# Interface mutations in a nanobody designed against an AtuA-like protein

The target was an AtuA-like ferredoxin-fold domain-containing protein from Pseudomonadota. The site comprised a stretch of β-sheet and its neighbouring loops.

Target sequence: MNPPLIAIPLYRLAHSRSGDKGDISNLSLIAWDPECYEALAAQVTEARVAAWFAYRNPRRVTRYTLPTLHAMNFVLEGVLDGGVNDALNLDTHGKSLSFRLLDMTVEVSPALAGRLPDIPGDRPAAA

Starting nanobody (VHH) sequence: QVQLQESGGGLVQPGGSLRLSCAASGFTHYSYLMYWVRQAPEKGLEWVSTIPATGGFKYYKESVKGRFTVSRDNAKNTLYLQMNSLKPEDAAQYYCATPTYTTHGETEFYRGQGTQVTVSS

Structure prediction before any mutation:
């Protein structure tokens, strides 16, 4: 009998940053440990990310993985209409699409969820 | 640009201890995530530990839990790995690593040249 899974937001499993160039947003997703990485790798697919950002009408979404470092990267083409300064391409006041990525959910075991910190977003710890 | 320099490696007997250091420079503030990884001869790169910028939650490869402790001093931009109860299978070149903002819009991982840990009876 499998234990019921629970849905948690990505920011509990990972950190994300954006690196933007032209109309492309490059979103990292960097898991805290291997178990978090396995959950993210299995569930945060190209198709899910494309659907999540459909409101930006991406031309193409490509996922790259660096398993040894528990990291992946999403290249979202065509999502930064009017360059990086368009408020609709960046969330309000300079926040990147990485914050929106971290609001996605994945299903995990209660055991994994129970040991994860409640770390908000992809913000660095305050300076 | 980011520069990482590992130190503190050496020769130690089984059961011994070493403390590795990683001096980081070239950041305007501080790194969000820091890693320790290692590579034994003819083996791939192996994750050892992760510490977030806050320093509050620390993650370890199962085989080193209870023996290794990662820490950081954000004021000095320095990452540490205290390694106790060392075993022959811990012998490796140890690297610290950090994700960095790419020059081409992609995430990269920057690492130093490493420091050698040798465990011999």
């Amino acid at each position: 009998m499998n234990p019921p899974l629970i849905a948690i937001p990505l920011y509990r499993l990972a950190h994300s940053r954006s690196g933007d160039k032209g109309d492309i947003s490059n979103l990292s997703l960097i898991a805290w440990d291997p178990e978090c990485y396995e959950a993210l790798a299995a569930q945060v697919t190209e198709a899910r990310v494309a659907a999540w950002f459909a409101y930006r009408n991406p031309r193409r979404v490509t996922r790259y993985t660096l398993p040894t470092l528990h990291a992946m990267n999403f290249v979202l083409e065509g999502v930064l209409d009017g360059g990086v300064n368009d408020a609709l391409n960046l969330d309000t006041h300079g926040k990147s699409l990485s914050f929106r990525l971290l609001d996605m959910t994945v299903e995990v075991s209660p055991a994994l969820a129970g040991r994860l910190p409640d770390i908000p977003g992809d913000r660095p710890a305050a300076a | 640009q980011v520069q990482l320099q590992e130190s503190g490696g050496g020769l130690v007997q089984p059961g011994g201890s070493l403390r590795l250091s990683c001096a980081a420079s070239g950041f305007t503030h501080y790194s969000y995530l820091m890693y320790w990884v290692r590579q034994a001869p003819e083996k791939g790169l192996e994750w050892v530990s992760t510490i977030p910028a806050t320093g509050g939650f620390k993650y370890y490869k199962e085989s080193v839990k209870g023996r290794f402790t990662v820490s950081r001093d954000n004021a000095k931009n320095t990452l540490y790995l205290q390694m106790n109860s060392l075993k022959p299978e811990d012998a490796a070149q140890y690297y610290c690593a950090t994700p960095t903002y790419t020059t081409h819009g992609e995430t990269e991982f920057y690492r130093g040249q490493g420091t050698q840990v040798t465990v011999s009876s």

Residues were numbered sequentially along each chain, without an antibody scheme. Initially, the binder's CDR3 lay across target strands bearing R17, I30 and N73, while CDR1 met target H15 and I30. CDR2 and framework W47 covered the region around target W32 and D33.

All structures were predicted and all outcomes came from comparing computed interface scores, so nothing was measured. Each mutant was built on the best binder so far, termed the parent sequence.

## 1. Y101E

CDR3 residue Y101 rested against target R17, S18 and G19 and hydrogen-bonded to the S18 backbone. Y101E ranked worse than the parent sequence, and the mutant could not be placed reliably. A charge complementary to target R17 apparently could not replace the tyrosine's packing.

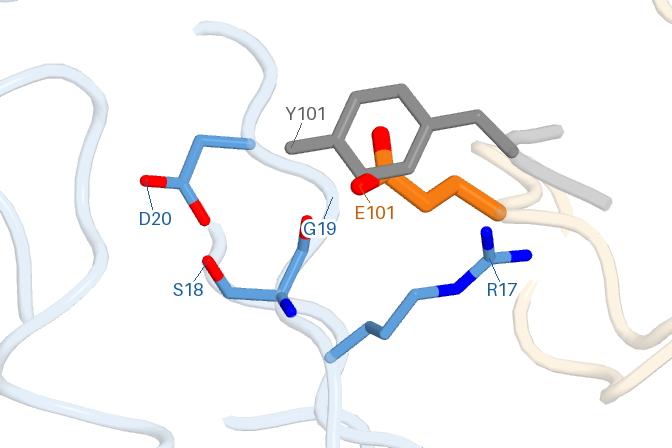
Y101E is shown beside target R17, S18, G19 and D20, with the old side chain gray, the new one orange and target residues blue. In every panel, a dashed line is a polar contact in that particular model; the text follows the consensus of the predictions, so the two can differ.

## 2. Y32N and L33T

In CDR1, Y32 touched target H15, R17 and P124, and L33 touched target H15, I30 and W32. The Y32N/L33T mutant underperformed in silico, with no dependable binding geometry. Smaller polar side chains probably covered this surface poorly, although either mutation could have been responsible.

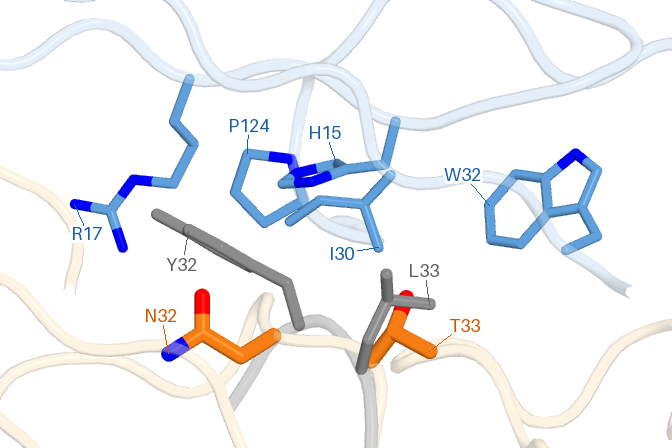
Y32N and L33T are overlaid on the parent pose near target H15, R17, I30, W32 and P124.

## 3. Y30H

Y30H replaced a CDR1 tyrosine that only grazed target A125. The ranking was essentially unchanged, and the parent sequence was retained. Binder H30 made no stable contact, while binder Y35 gained a hydrogen bond to the target L69 backbone. Position 30 appeared peripheral.

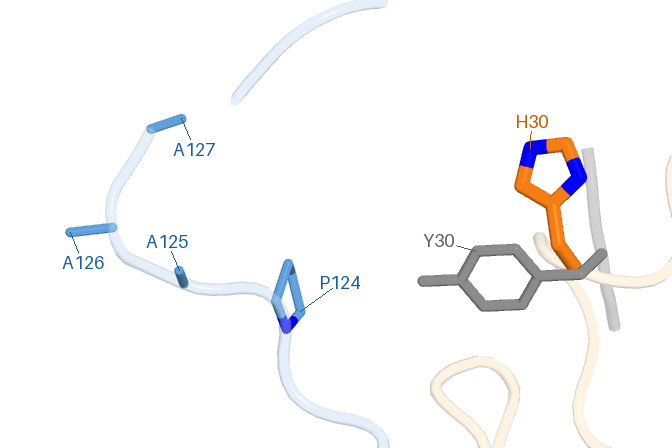
Y30H is shown with target P124, A125, A126 and A127.

## 4. H29V and Y101R

H29V altered a CDR1 residue without a consistent partner, and Y101R replaced the tyrosine lying on target R17, S18 and G19. Predicted binding was weaker, and the complex was poorly defined. The new arginine may have been repelled by target R17, but its effect was not isolated.

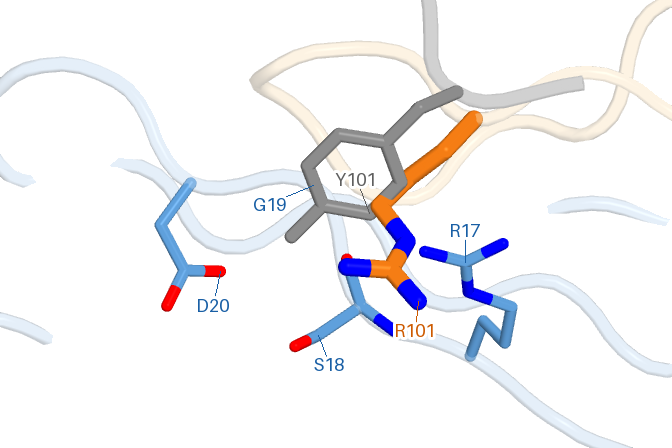
Y101R is overlaid on the parent pose beside target R17, S18, G19 and D20.

## 5. P52F and F57I

P52F and F57I changed CDR2 residues that contacted target W32 and P117, respectively. The mutant was inferior by the score. Its placement was too uncertain for contacts to explain the result.

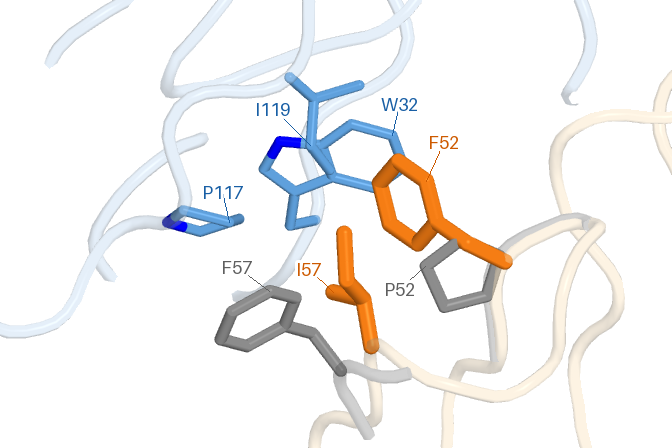
P52F and F57I are superimposed on the parent pose near target W32, P117 and I119.

## 6. Y32W and Y59L

Y32W enlarged the ring touching target H15, R17 and P124, while Y59L removed a CDR2 ring from target W32 and D33. By the model, this mutant was less likely to bind, and no reliable orientation emerged. Crowding at binder position 32 and lost aromatic packing at 59 were both plausible causes.

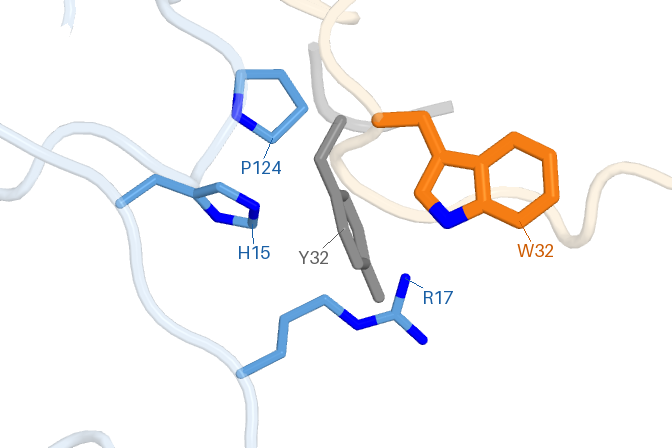
Y32W is shown with target H15, R17 and P124.

## 7. T107L

CDR3 residue T107 lay against target S28 and hydrogen-bonded to target N73. T107L outperformed the parent sequence in silico and was carried forward. The leucine contacted target A71, M72 and N73. Elsewhere, binder Y35 gained a hydrogen bond to the target L69 backbone, and binder Y101 lost its packing against target R17. Broader nonpolar coverage of the sheet probably outweighed the threonine's hydrogen bond.

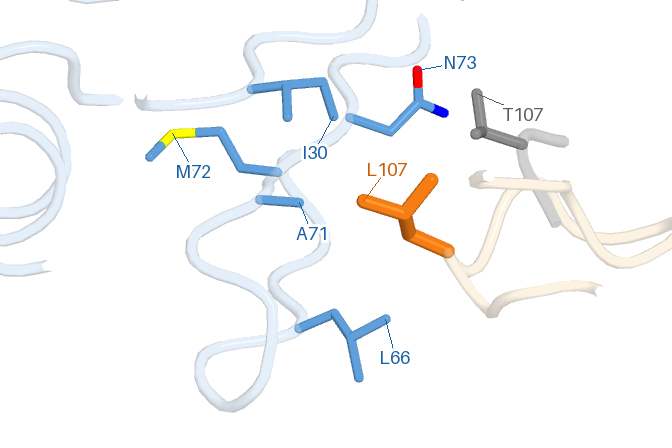
T107L is shown near target I30, L66, A71, M72 and N73, with the old binder laid onto the new pose.

## 8. F57R and L107I

F57R replaced the ring on target P117, and L107I reshaped the side chain on target A71, M72 and N73. Predicted binding was stronger, making this mutant the parent sequence.

Binder R57 still met target P117, while I107 contacted target Y64, T65, L66, A71 and M72. Binder Y59 lost contact with target D33, and Y101 lost a hydrogen bond to target S28. Arginine may have suited the interface edge by combining an aliphatic stem with a soluble tip, or isoleucine may have helped by reaching target L66; the two effects were not separated.

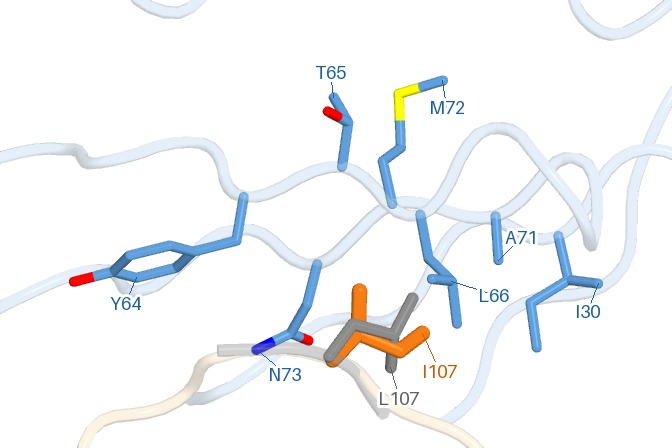
L107I is shown with target I30, Y64, T65, L66, A71, M72 and N73.

## 9. Y59V and E106D

Binder Y59 leaned on target W32, and CDR3 residue E106 on target Y64. With Y59V and E106D, the design ranked far worse. The pose shifted: binder V59 touched target D33 instead, D106 had no stable partner, and I107 lost target T65. The shorter side chains probably could not reach their former partners.

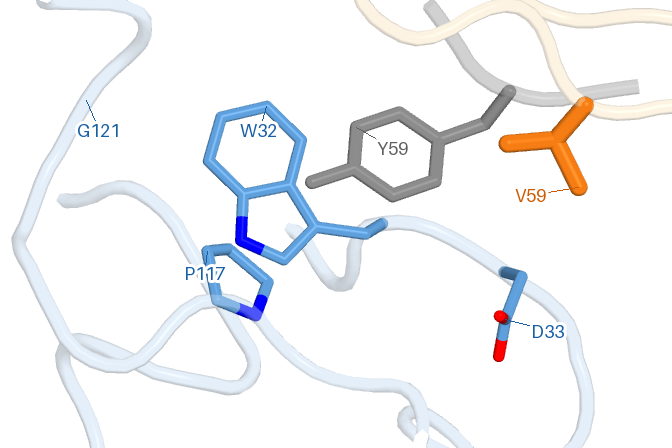
Y59V is shown with target W32, D33, P117 and G121.

## 10. Y35V, G105L and I107L

This mutant combined Y35V, G105L and I107L. Binder Y35 had touched target L69 and hydrogen-bonded to its backbone, and the binder's G105 backbone had bonded to target N73. Binder I107 had contacted target Y64, T65, L66, A71 and M72. The combination was superior by the score and became the parent sequence.

In a shifted pose, binder V35 had no steady partner, L105 reached target G19 and K21, and L107 sat on target S28, I30, L66 and N73. Binder T54 and R57 gained hydrogen bonds to the backbones of target G121 and R115, respectively, and Y59 regained target D33. Binder P52, R57 and E106 lost their respective packing against target D122, P117 and Y64. Added CDR3 packing and the reseated CDR2 may have explained the gain, which could not be assigned to one mutation.

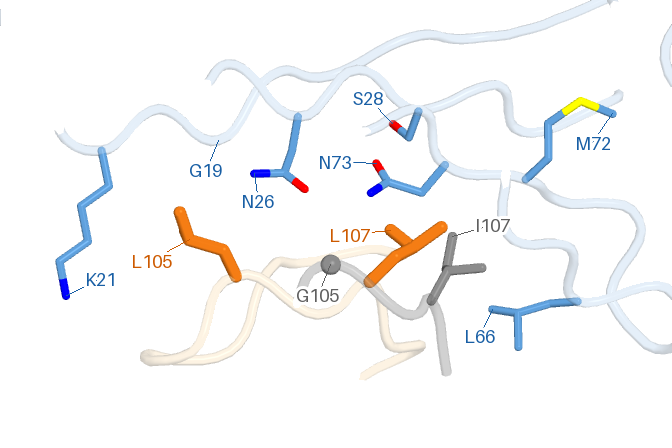
G105L and I107L are shown with target G19, K21, N26, S28, L66, M72 and N73.

## 11. P52M

Binder P52 now rested on target G121. P52M weakened predicted binding. The methionine contacted target W32, and the CDR2 hydrogen bonds to target G121 and R115 disappeared, as did binder Y59's contact with target D33. New packing of binder R57 on target P117 and I119, and of L105 on target N26, apparently did not compensate. Compact proline probably helped seat CDR2.

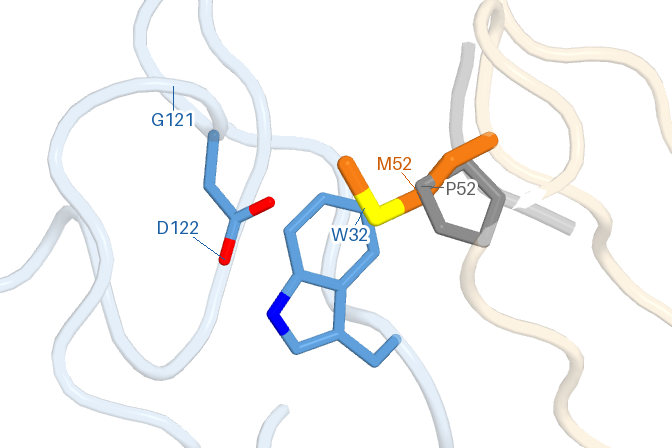
P52M is shown with target W32, G121 and D122.

## 12. Y59V, L107I and F109Y

Binder Y59 contacted target W32 and D33, L107 contacted target S28, I30, L66 and N73, and F109 covered target I30, L66, L69 and A71. The Y59V/L107I/F109Y mutant underperformed by a wide margin in silico.

The binder moved, with V59 keeping only target W32, I107 meeting target L66, M72 and N73, and Y109 keeping target L66 and L69. Hydrogen bonds to target R17, R115 and G121 were lost, despite some new packing elsewhere. Withdrawal of both CDR3 side chains from target I30 may have contributed, although isoleucine at 107 had been tolerated in mutant 8.

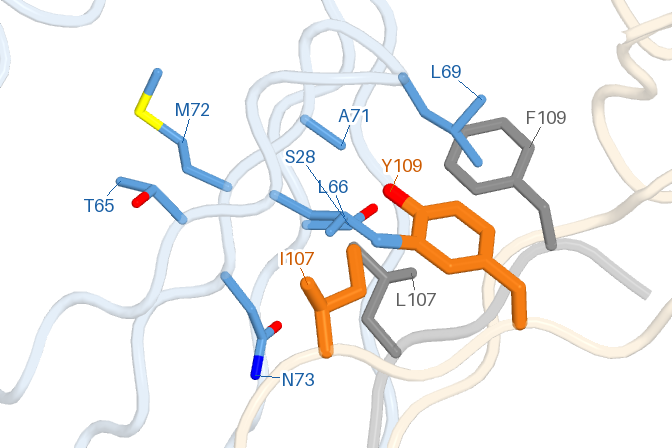
L107I and F109Y are shown with target S28, T65, L66, L69, A71, M72 and N73.

## 13. T54G and P99L

T54G removed the side chain of a residue bonded to the target G121 backbone. P99L replaced a CDR3 proline that touched target I30 and hydrogen-bonded through its backbone to target R17. The model rated this mutant far less likely to bind.

Binder G54 made no lasting contact, and L99 touched target I30 and L69. Binder L107 and F109 both lost target I30, and F109 also lost target L66. The new leucine may have displaced its neighbours, compounding the loss in CDR2.

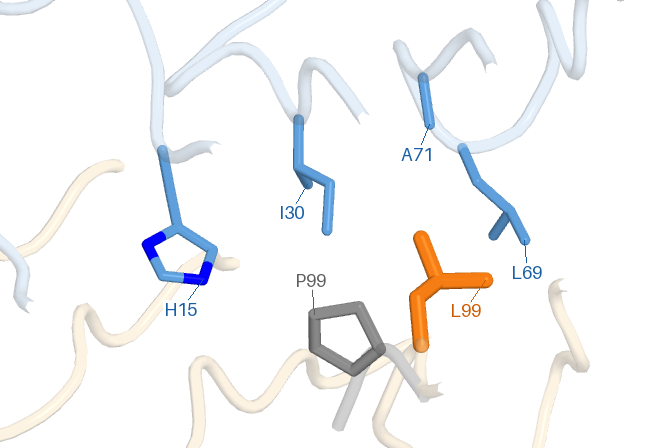
P99L is shown with target H15, I30, L69 and A71.

## 14. P52K and L107N

P52K changed the proline on target G121, and L107N the leucine on target S28, I30, L66 and N73. Predicted binding was much weaker, with no trustworthy pose. A polar amide probably suited the hydrophobic patch poorly, and lysine may also have unsettled CDR2.

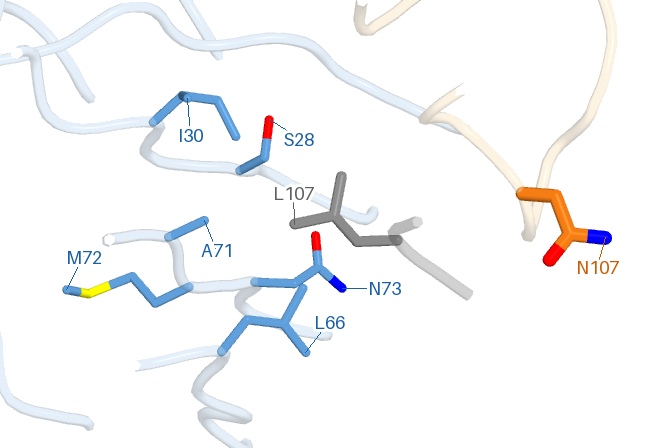
L107N is overlaid on the parent pose near target S28, I30, L66, A71, M72 and N73.

## 15. P52W, T54N and Y101E

Binder P52 and T54 both engaged target G121. Binder Y101 now touched target R17, S18, G19, N26 and N73, hydrogen-bonding to N73 and the S28 backbone. Together, P52W, T54N and Y101E ranked worse.

In an altered pose, binder W52 lay on target H15, I30 and W32, N54 only brushed target G121 and D122, and E101 formed a salt bridge with target R17. Binder L33 lost target H15, W47 lost target D33, and R57 lost its bond to target R115. The new interactions apparently did not make up for those given up.

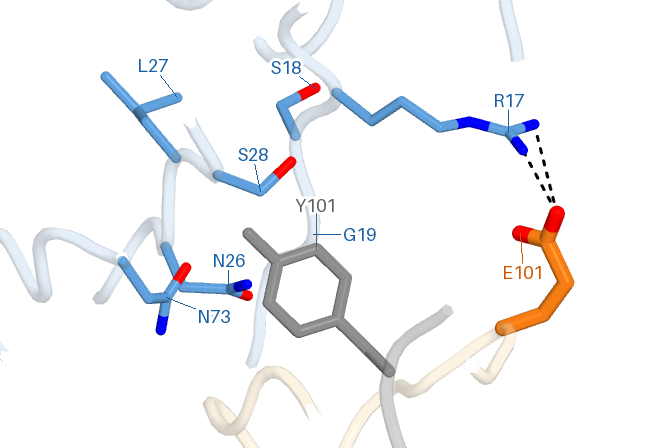
Y101E is shown with target R17, S18, G19, N26, L27, S28 and N73.

## 16. L33H and P52E

L33H replaced the leucine on target H15, I30 and W32, and P52E the proline on target G121. By the score, the pair was inferior to the parent sequence. Binder H33 kept the same partners, but E52 scarcely reached target G121. The CDR2 hydrogen bonds to target G121 and R115 vanished, and binder L107 lost target I30. The resemblance to P52M suggested a disturbed CDR2, without excluding a cost from L33H.

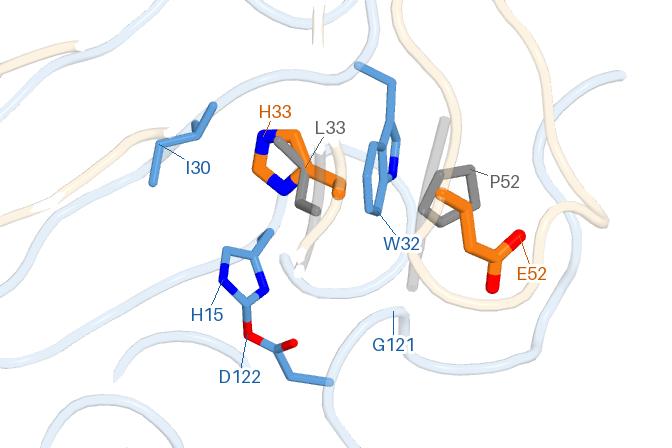
L33H and P52E are shown with target H15, I30, W32, G121 and D122.

## 17. Y59D and Y101S

Y59D removed the ring on target W32 and D33, while Y101S removed the one spanning target R17, S18, G19, N26, S28 and N73. This mutant ranked far worse and had no well-defined placement. Lost aromatic packing was a likely cause, perhaps aggravated by repulsion between binder D59 and target D33.

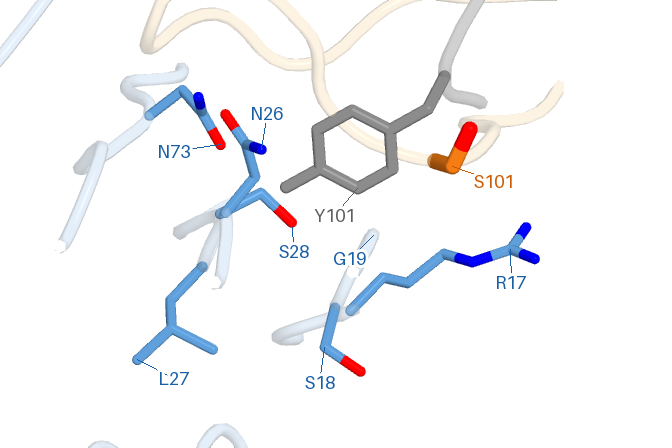
Y101S is overlaid on the parent pose near target R17, S18, G19, N26, L27, S28 and N73.

## 18. Y101M

Y101M replaced only the tyrosine that lay along target R17, S18, G19 and N26 and bonded to target S28 and N73. The mutant underperformed in silico. Methionine retained only target R17. Binder L105 gained contacts with target I24, N26 and N73, whereas L107 lost target L66. Hydrophobic bulk alone seemed an inadequate substitute for a flat ring bearing a hydroxyl.

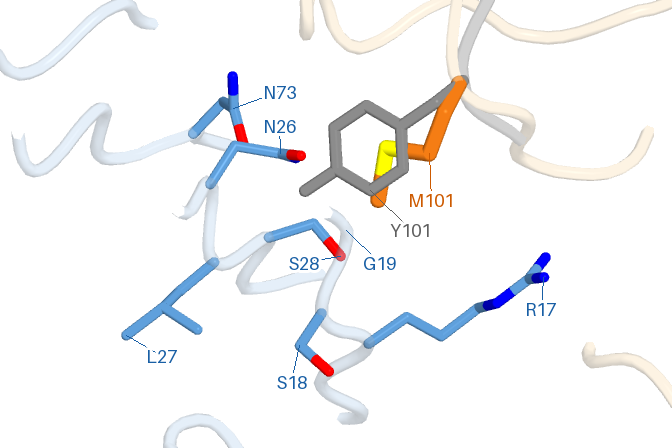
Y101M is shown with target R17, S18, G19, N26, L27, S28 and N73.

## Final design and interface preferences

Mutant 10 was the best design overall, differing from the start by Y35V, F57R, G105L and T107L. It ranked far better than the starting nanobody, and its interface was predicted with confidence.

Final sequence: QVQLQESGGGLVQPGGSLRLSCAASGFTHYSYLMVWVRQAPEKGLEWVSTIPATGGRKYYKESVKGRFTVSRDNAKNTLYLQMNSLKPEDAAQYYCATPTYTTHLELEFYRGQGTQVTVSS

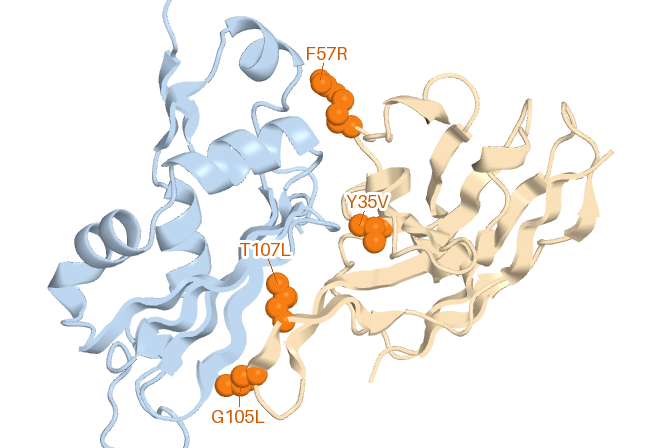
The final complex is shown with the target pale blue, the binder pale orange and side chains that differ from the start as orange spheres.

The predictions favored nonpolar coverage of the target patch formed by I30, L66, L69 and A71, supplied by binder L33, P99, L107 and F109. Leucine in place of threonine at 107 was the only gain traced to a single mutation. On the adjoining polar strands, they favored tyrosine at binder position 101, which combined packing with hydrogen bonds. Binder L105 extended the interface to target G19 and K21, although it was tested only in combination.

Toward the target's C-terminus, the favored arrangement had compact proline at binder position 52, with T54 and R57 hydrogen-bonding to the target backbone. Aromatic binder residues completed the interface, with Y32 on target R17, and W47 and Y59 around target D33.

The predictions disfavored replacing binder Y101 or enlarging P52. On the less direct evidence of combined mutations, they also favored keeping the ring at 59, avoiding extra bulk at 99, and keeping polar groups out of positions 33, 107 and 109.